# A Two-Helix Minibinder Meets a Bacterial DUF1801 Protein

Let's begin with the surface that the binder covered. On our target, a bacterial DUF1801 domain-containing protein, it was a patch of strands and neighboring loops, where aromatic and aliphatic side chains lay among positively charged ones. Every structure and binding outcome here was inferred by computation, and none was measured.

The target sequence was: MAAAGIVTADAGVFTEMVAASAPTVRDLALAARALIFDVEPRTVEVVWPRQRTAGYGTGAKKLTEQFCWLAPYKQHVTFGFFYGSELPDPSGILAPAQHVPGARHPMRHVKITRPEQLDSEALRAMVKVATTHRVPPLPPRDN

The 63-residue starting binder was: MTSEELEELFYILGAINLFLEVKLEKSTDEEERKRLKRAIREVEEAMDKTFEEMFRAFREEEQ

Backbone model:
Amino acid sequence: MAAAGIVTADAGVFTEMVAASAPTVRDLALAARALIFDVEPRTVEVVWPRQRTAGYGTGAKKLTEQFCWLAPYKQHVTFGFFYGSELPDPSGILAPAQHVPGARHPMRHVKITRPEQLDSEALRAMVKVATTHRVPPLPPRDN
Amino acid sequence: MTSEELEELFYILGAINLFLEVKLEKSTDEEERKRLKRAIREVEEAMDKTFEEMFRAFREEEQ
């Protein structure tokens, strides 16, 4: 149905999803995607083209196997973490902030507006921690 | 529902889904497994719809 996600084998579906975005947003989205796969090459990507989101995990199941998501907006890319409230954030890059009163859900995000944010050690470290947080572990590499 | 309420619902559904997946993993009874698989599919569908509504709300709030 229209809500079904596409488990991808390459960047094609994601690239098509962001093709109509402004060039700067498209470049940021592709770079954010690349960061995720650089941190964990075995990442499973699911794209929802009509929703214009992509989820990333150790498997394809939303939330239970996915640790982060990407969404292109008009002027930025949102880099989301399903359990971001539980991730170390010493640099304070997440919004809402970890200690916001009244916030009941664990979802947090980083608003990506500049390419240097994707070279950030803070963001890379956060993605690395997220790949093993509340998701089934990937098997150890044998070869 | 507000975007905050939709986010809360999403995570409630996620917790239910995880519970069902754990039960399915340990189940050896074929009829129980069929019921669990059906329930999991329904919860996952609800999660997908809730997430979609969350993003529609997020994008409308983003002026």
């Amino acid at each position: 149905m229209a809500a079904a996600g596409i488990v991808t084998a390459d960047a094609g579906v994601f690239t098509e999803m962001v093709a109509a975005s402004a060039p700067t947003v498209r470049d940021l989205a592709l770079a954010a995607r690349a960061l995720i796969f650089d941190v964990e090459p075995r990442t499973v990507e699911v794209v929802w083209p009509r929703q214009r989101t992509a989820g990333y995990g150790t498997g394809a199941k939303k939330l239970t196997e996915q640790f982060c998501w990407l969404a292109p907006y008009k002027q930025h890319v949102t880099f989301g973490f399903f359990y971001g409230s539980e991730l170390p954030d010493p640099s304070g890059i997440l919004a809402p902030a970890q200690h916001v009163p009244g916030a009941r859900h664990p979802m947090r995000h980083v608003k990506i507006t500049r390419p240097e944010q994707l070279d950030s050690e803070a963001l890379r470290a956060m993605v690395k921690v997220a790949t093993t947080h509340r998701v089934p572990p990937l098997p150890p590499r044998d070869n | 529902m507000t975007s905050e309420e939709l986010e809360e619902l999403f995570y409630i559904l996620g917790a239910i889904n995880l519970f069902l997946e754990v039960k399915l993993e340990k189940s050896t009874d074929e009829e129980e497994r069929k019921r669990l698989k059906r329930a999991i599919r329904e919860v996952e569908e609800a999660m997908d719809k809730t997430f979609e509504e969350m993003f529609r709300a997020f994008r409308e709030e983003e002026q």

In the binder's first helix, Phe10 and Tyr11 rested on the target's Leu63 and Phe82. In its second, Phe51 and Phe55 met the target's Trp69. A script chose the replacements, and each design was built on and compared with the best so far, which I'll call the parent sequence. Replacements always refer to the binder.

## 1. F51W and E62D

With F51W and E62D, the design was predicted to bind better. In the second helix, Trp51 kept the phenylalanine's contacts with target Lys62, Trp69 and Phe82, reached Met107, and hydrogen-bonded to Thr53. In the binder's tail, Asp62 leaned on target Tyr73 as the glutamate had. The larger ring seemed the likelier contributor, although it wasn't tested alone. Both replacements were carried forward.

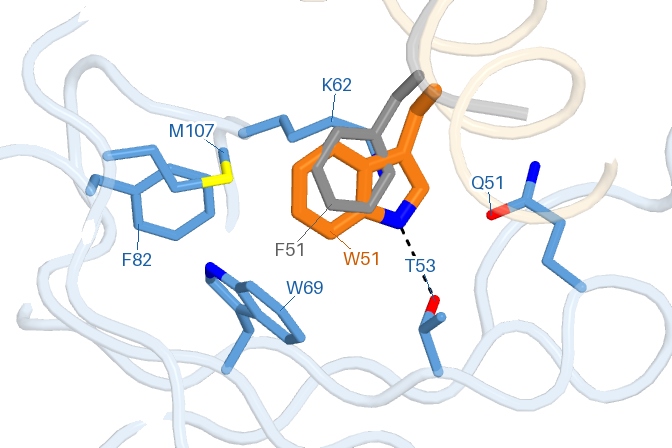
F51W is shown with the old side chain gray, the new one orange, and target residues, including Thr53, Trp69 and Met107, blue. Only one of the repeated predictions is pictured each time, with dashes for its possible hydrogen bonds; the text follows the consensus of the predictions, so the two can differ.

## 2. M47F and F55Y

The pairing of M47F and F55Y ranked far worse. Phe47, in the second helix, added target Lys62 to its contact with Leu63, while Tyr55 left target Trp69 and picked up Gln51 and Tyr73. Binder Trp51 also lost its hydrogen bond. Perhaps the added bulk disturbed the seating of this helix. The parent sequence stayed.

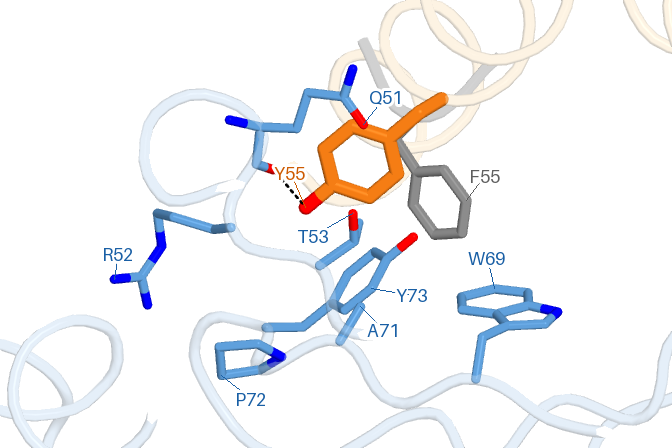
F55Y is shown with target Gln51, Thr53, Trp69 and Tyr73.

## 3. F10L, E21T and R59Y

The calculation disfavored F10L, E21T and R59Y together. In the first helix, Leu10 held target Leu63 but lost Lys62 and Phe82, and Thr21 gave up a salt bridge to target Lys61. In the second, Tyr59 stayed against target Tyr73 without the arginine's hydrogen bonds to the backbone of Gln51, Arg52 and Pro72. These losses couldn't be weighed separately, and the design was dropped.

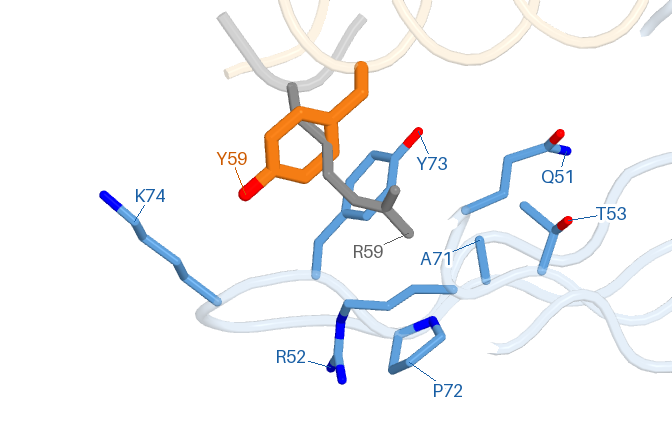
R59Y appears beside target Gln51, Arg52, Pro72 and Tyr73.

## 4. D48N, E61A and Q63W

Next came D48N, E61A and Q63W, which were expected to enhance affinity. The binder's terminal glutamine had lacked a steady partner. Trp63 now lay against target Trp69, Met107, Arg108 and His109, with backbone hydrogen bonds to Thr78 and His109. Asn48 surrendered a salt bridge to target Lys62, and binder position 61 stayed out of contact. Plausibly, a broad ring anchored the loose tail. All three replacements entered the parent sequence.

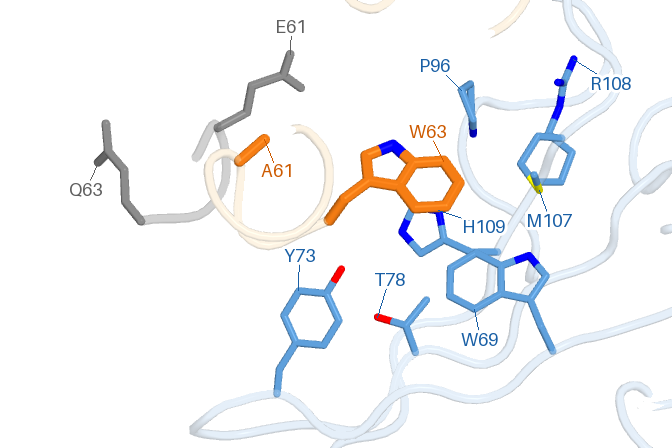
Q63W and E61A are shown with target Trp69, Thr78, Met107 and His109, the old binder laid onto the new pose.

## 5. E4G and F10Q

E4G with F10Q was predicted to bind far worse, and neither was kept. Gly4 lost the glutamate's hold on target His105. Gln10, like leucine earlier, retained target Leu63 but lost Lys62 and Phe82. That suggested this patch preferred an aromatic ring, though glycine may also have loosened the start of the helix.

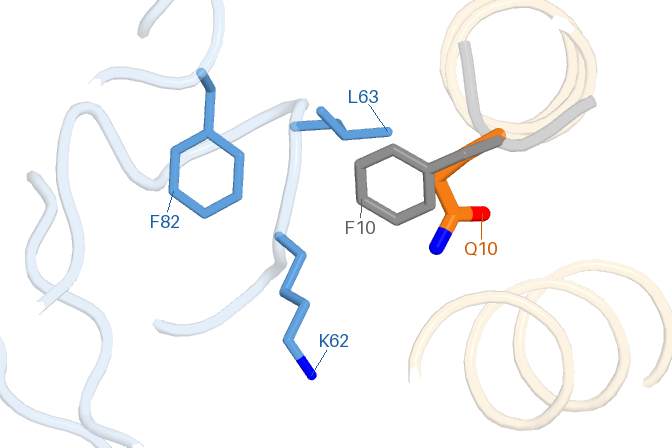
F10Q is drawn with target Lys62, Leu63 and Phe82.

## 6. E52Y and R59P

The replacements E52Y and R59P were strongly disfavored by the calculation. Tyr52 settled against target Gln51, but Pro59 lost the arginine's hydrogen bonds and only grazed target Tyr73. Next door, binder Phe58 came off target Trp69. Proline lacks the amide hydrogen that a helix uses, so it may have distorted this turn. The parent sequence stood.

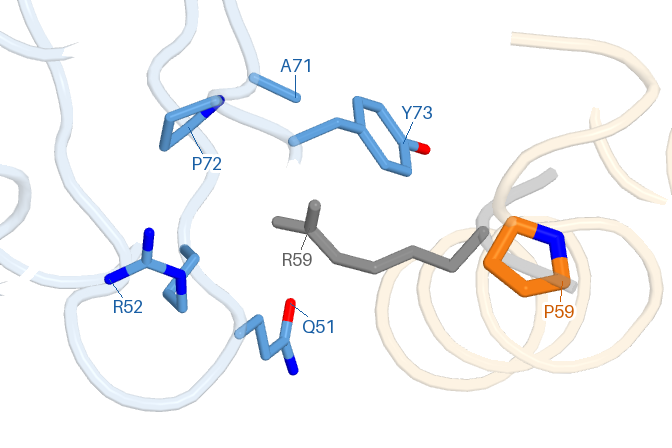
R59P is shown near target Gln51, Arg52, Pro72 and Tyr73.

## 7. S3A, E44D and R59Y

A design carrying S3A, E44D and R59Y ranked far worse and was set aside. Binder position 3 had no steady partner either way. Asp44, a carbon shorter than glutamate, lost the salt bridge to target Lys61. Tyr59 again kept only target Tyr73, and binder Asp62 lost a backbone hydrogen bond to target Lys111. Notice that, as in design 3, the tyrosine arrived alongside a broken link to Lys61, so its own effect was unclear.

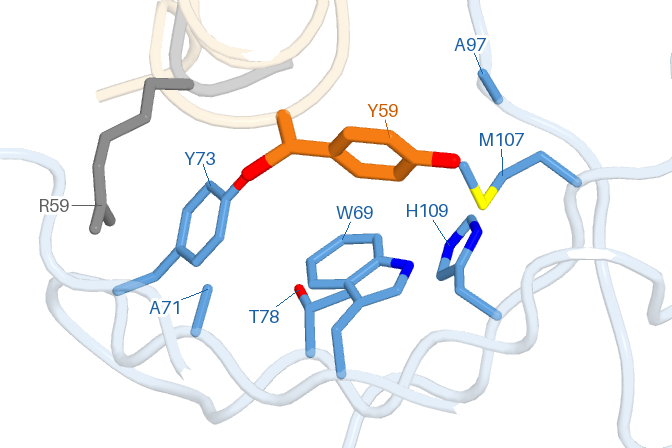
R59Y is drawn with target residues including Trp69, Ala71 and Tyr73.

## 8. E8D, E42R, F55E and W63Q

Together, E8D, E42R, F55E and W63Q were expected to reduce affinity. Glu55 hydrogen-bonded to target Tyr73 but abandoned the ring's packing against Thr53, Trp69 and Ala71, and Gln63 lost the tryptophan's contacts. Asp8 traded target Arg104 for His105, while binder position 42 remained unengaged. Exchanging aromatic rings for polar groups was the likely cost. Nothing was carried forward.

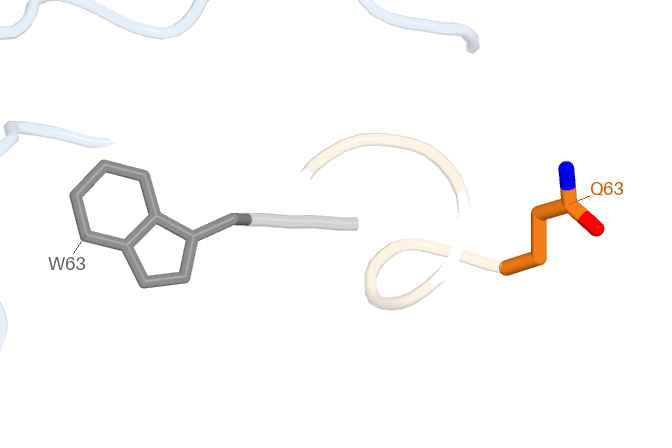
W63Q is shown with the old binder laid onto the new pose and no target residue near enough to draw.

## 9. E4T, G14V and W63Y

With E4T, G14V and W63Y, the design ranked about the same, so the parent sequence remained. Thr4 let go of target His105, and Val14 gained contact with target Thr64. Tyr63 rested on target Trp69, Thr78 and His109, hydrogen-bonding to the histidine. Another aromatic residue apparently could serve in the tail, though gains and losses may have cancelled.

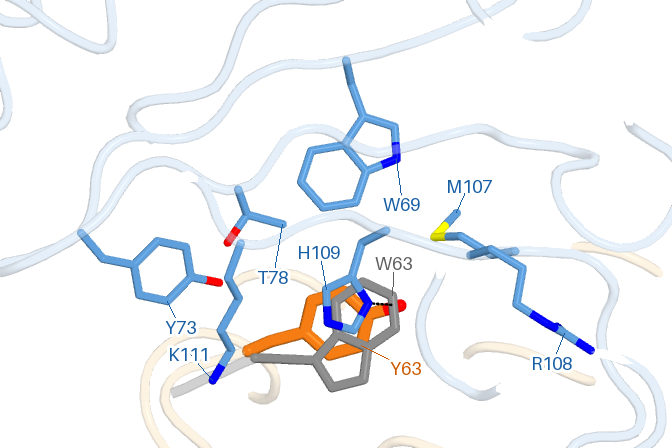
W63Y appears with target Trp69, Thr78 and His109.

## 10. E8D, F55E and W63Q

The combination of E8D, F55E and W63Q ranked worse and wasn't kept. This was design 8 without E42R, so the setback didn't require that arginine. Asp8 retained the salt bridge to target Arg104 and added His105, but Glu55 merely brushed the phenylalanine's old partners, and Gln63 scarcely reached target Lys74. Polar gains seemed unable to repay the lost aromatic packing.

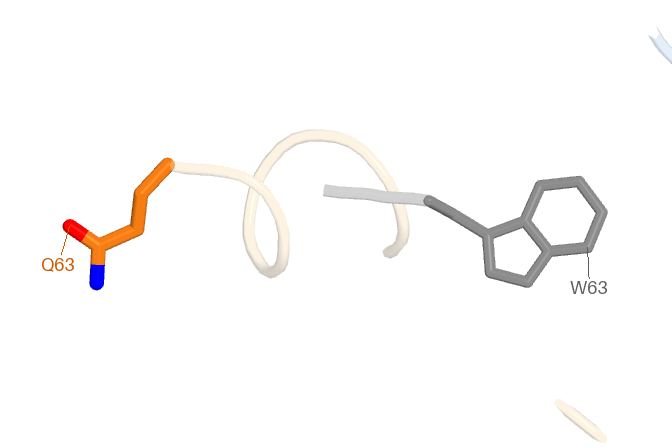
W63Q is drawn with the old binder superposed on the new pose and no target residue in range.

## 11. N48D, F58W and W63Q

N48D, F58W and W63Q gave a design predicted to bind far worse. Asp48 restored the salt bridge to target Lys62, and Trp58 sat on target Trp69 as phenylalanine had. But Gln63 found no steady partner, and binder Asp62 lost its backbone hydrogen bond to target Lys111. This again pointed toward the tail, without isolating it. The parent sequence was retained.

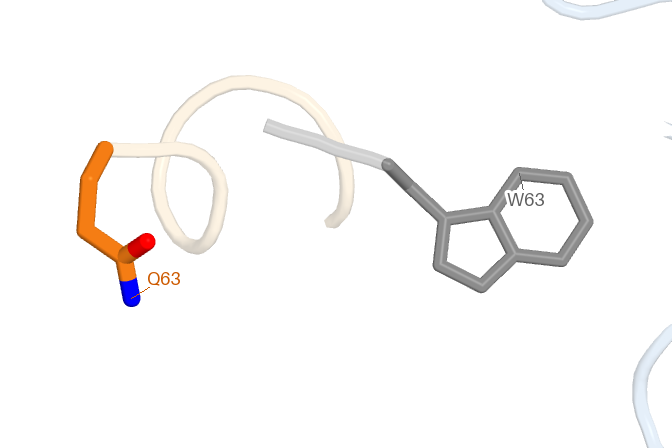
W63Q appears with the old binder overlaid on the new pose, too far from any target residue for one to be drawn.

## 12. N17D, E21T, E45I and R59Y

The set N17D, E21T, E45I and R59Y was favored by the calculation and became the parent sequence. In the first helix, Asp17 hydrogen-bonded to target Thr64, which asparagine had only skimmed, and Thr21 exchanged the salt bridge to target Lys61 for a hydrogen bond. Ile45 hardly met the target. Tyr59 gave up the arginine's hydrogen bonds but made a backbone one to target Tyr73, and removed a positive charge near target Arg52.

Recall that E21T and R59Y had both appeared in disfavored designs. Here binder Phe10 and Glu44 were intact and Asp17 was new, so the company they kept probably mattered.

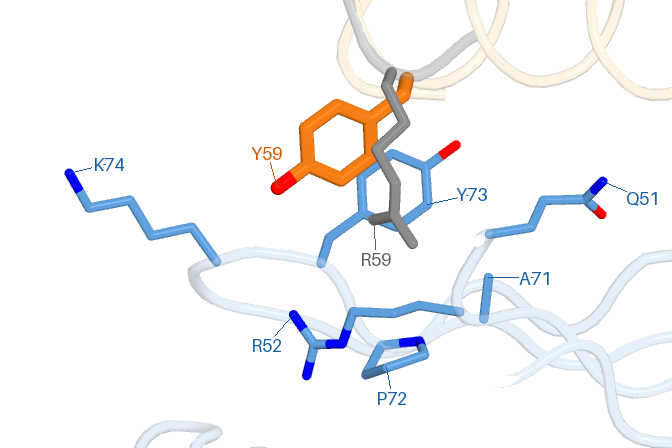
R59Y is shown beside target Arg52, Pro72 and Tyr73.

## 13. D17E and F55L

D17E and F55L were expected to reduce affinity sharply. The longer Glu17 lost the hydrogen bond to target Thr64, and binder Thr21 lost its bond to target Lys61. Leu55 kept target Thr53 and Trp69 but missed Ala71 and Tyr73. Preserving charge and hydrophobicity apparently wasn't enough when the shapes changed. Neither replacement was adopted.

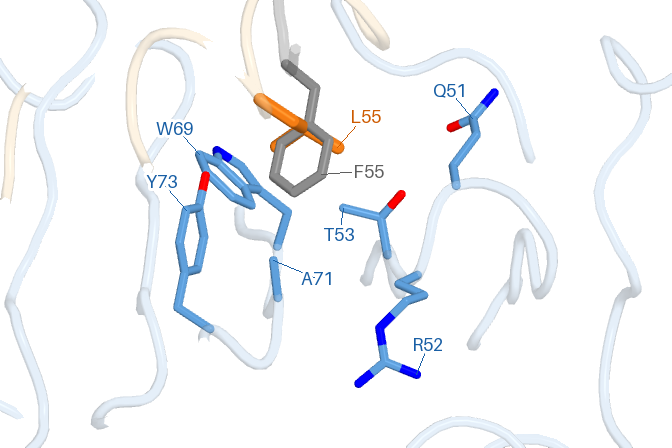
F55L is drawn with target Thr53, Trp69, Ala71 and Tyr73.

## 14. I45A, E52D, F55P and Y59E

With I45A, E52D, F55P and Y59E, all in the second helix, the design ranked far worse and was discarded. Ala45 had little contact to lose, and Asp52 met target Gln51. Pro55 forfeited nearly all the ring's packing, while Glu59 stayed on target Tyr73 without the backbone hydrogen bond. Binder Phe58 also left target Trp69, consistent with proline disturbing the helix.

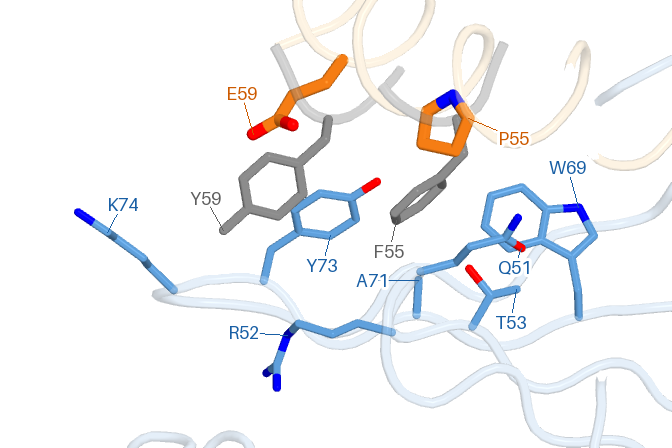
F55P and Y59E are shown with target Thr53, Trp69, Ala71 and Tyr73.

## 15. Y11I, E44S, I45W and F55V

Y11I, E44S, I45W and F55V were jointly disfavored by the calculation. Ile11 lost the tyrosine's packing against target Phe82 and its hydrogen bond to that residue's backbone. Ser44 dropped the salt bridge to target Lys61, Trp45 found no partner, and Val55 reached only target Thr53. The smaller side chains probably left the surface underfilled. The parent sequence was unchanged.

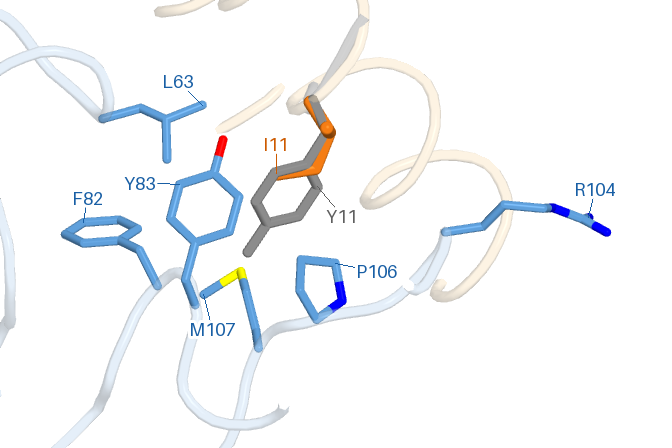
Y11I appears among target Leu63, Phe82, Tyr83 and Pro106.

## 16. E8D, G14S and D62M

The design with E8D, G14S and D62M was predicted to bind far worse. Asp8 engaged target Arg104 and His105, and Ser14 hydrogen-bonded to target Tyr83. However, uncharged Met62 lost both the salt bridge and the backbone hydrogen bond to target Lys111. The pose shifted, with binder Phe10 and Tyr11 leaving target Leu63. The new contacts seemingly came at the expense of established ones, and none of these replacements was kept.

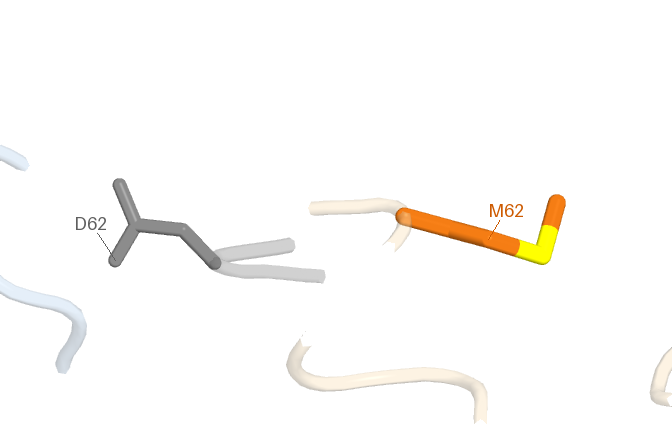
D62M is shown with the old binder laid onto the new pose and no target residue close enough to include.

## 17. W51M, F58W and W63Q

W51M, F58W and W63Q together ranked far worse, leaving the parent sequence in place. Met51 touched target Trp48 and Lys62 but lost Trp69, Phe82, Met107 and the hydrogen bond to Gln51. Trp58 gained no new partners, and Gln63 only grazed target Lys74. Flexible chains probably couldn't cover what the flat tryptophan rings had.

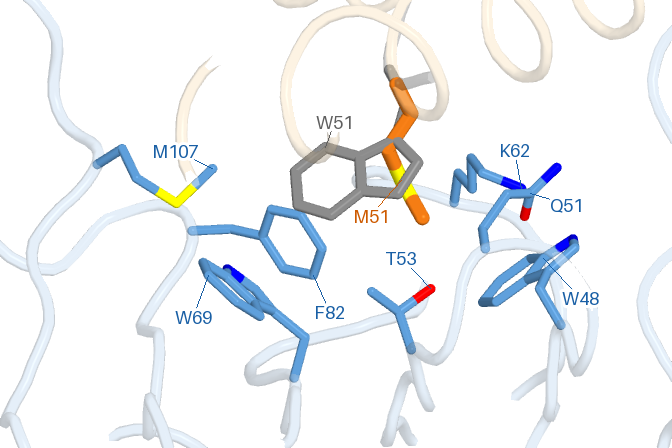
W51M is drawn with target Trp48, Lys62, Trp69 and Phe82.

## 18. E44Q, I45M, Y59V and W63L

E44Q, I45M, Y59V and W63L were heavily disfavored by the calculation and weren't adopted. In the parent sequence, Glu44, Tyr59 and Trp63 had engaged target Lys61, Tyr73 and His109, respectively, while Ile45 was peripheral. The new design couldn't be placed reliably on the target, so there were no contacts to explain the result.

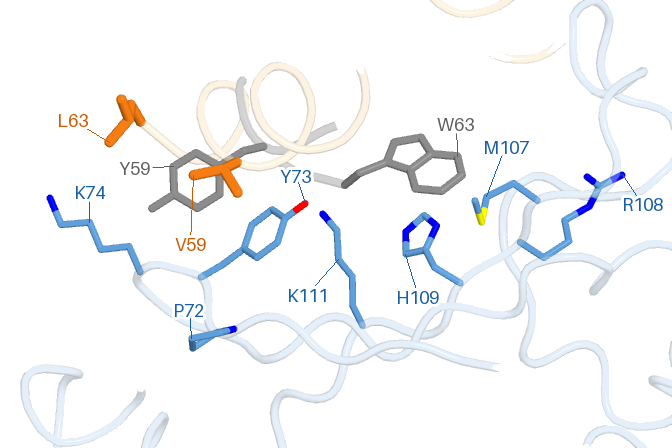
W63L and Y59V are laid onto the earlier design's pose, with target Tyr73, Met107 and His109.

## What this target wanted

The best overall was design 12, which ranked far better than the start and had a confidently predicted interface. It carried N17D, E21T, E45I, D48N, F51W, R59Y, E61A, E62D and Q63W.

Its sequence was: MTSEELEELFYILGAIDLFLTVKLEKSTDEEERKRLKRAIREVEIAMNKTWEEMFRAFYEADW

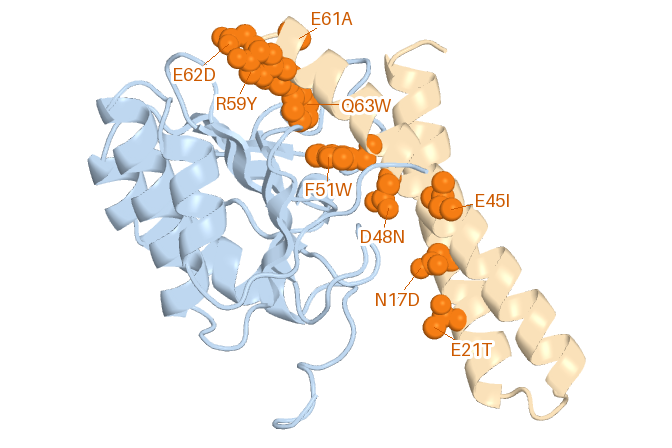
The whole final complex is shown with the target pale blue, the binder pale orange, and side chains that differ from the start as orange spheres.

So what should you take away? The predictions favored a broad aromatic face. Binder Phe10 and Tyr11 covered the target loops around Leu63 and Phe82, while binder Trp51, Phe55 and Phe58 gathered around target Trp69. Every design that replaced Phe55 ranked lower, although each carried other changes. At binder position 63, the predictions favored a ring against target His109, with tryptophan retained and tyrosine apparently tolerated.

Around that face, they favored polar groups with suitable reach: binder Asp17 for target Thr64, binder Thr21 and Glu44 for target Lys61, and binder Asp62 for target Lys111. Binder Tyr59 lay against target Tyr73, but was favored in only one combination.

The predictions disfavored designs that put proline in the second helix, shortened Glu44, or traded the aromatic residues at binder positions 10, 11, 51, 55 and 63 for nonaromatic ones. Extra hydrogen bonds and salt bridges at the rim did not rescue predicted binding once those rings were gone.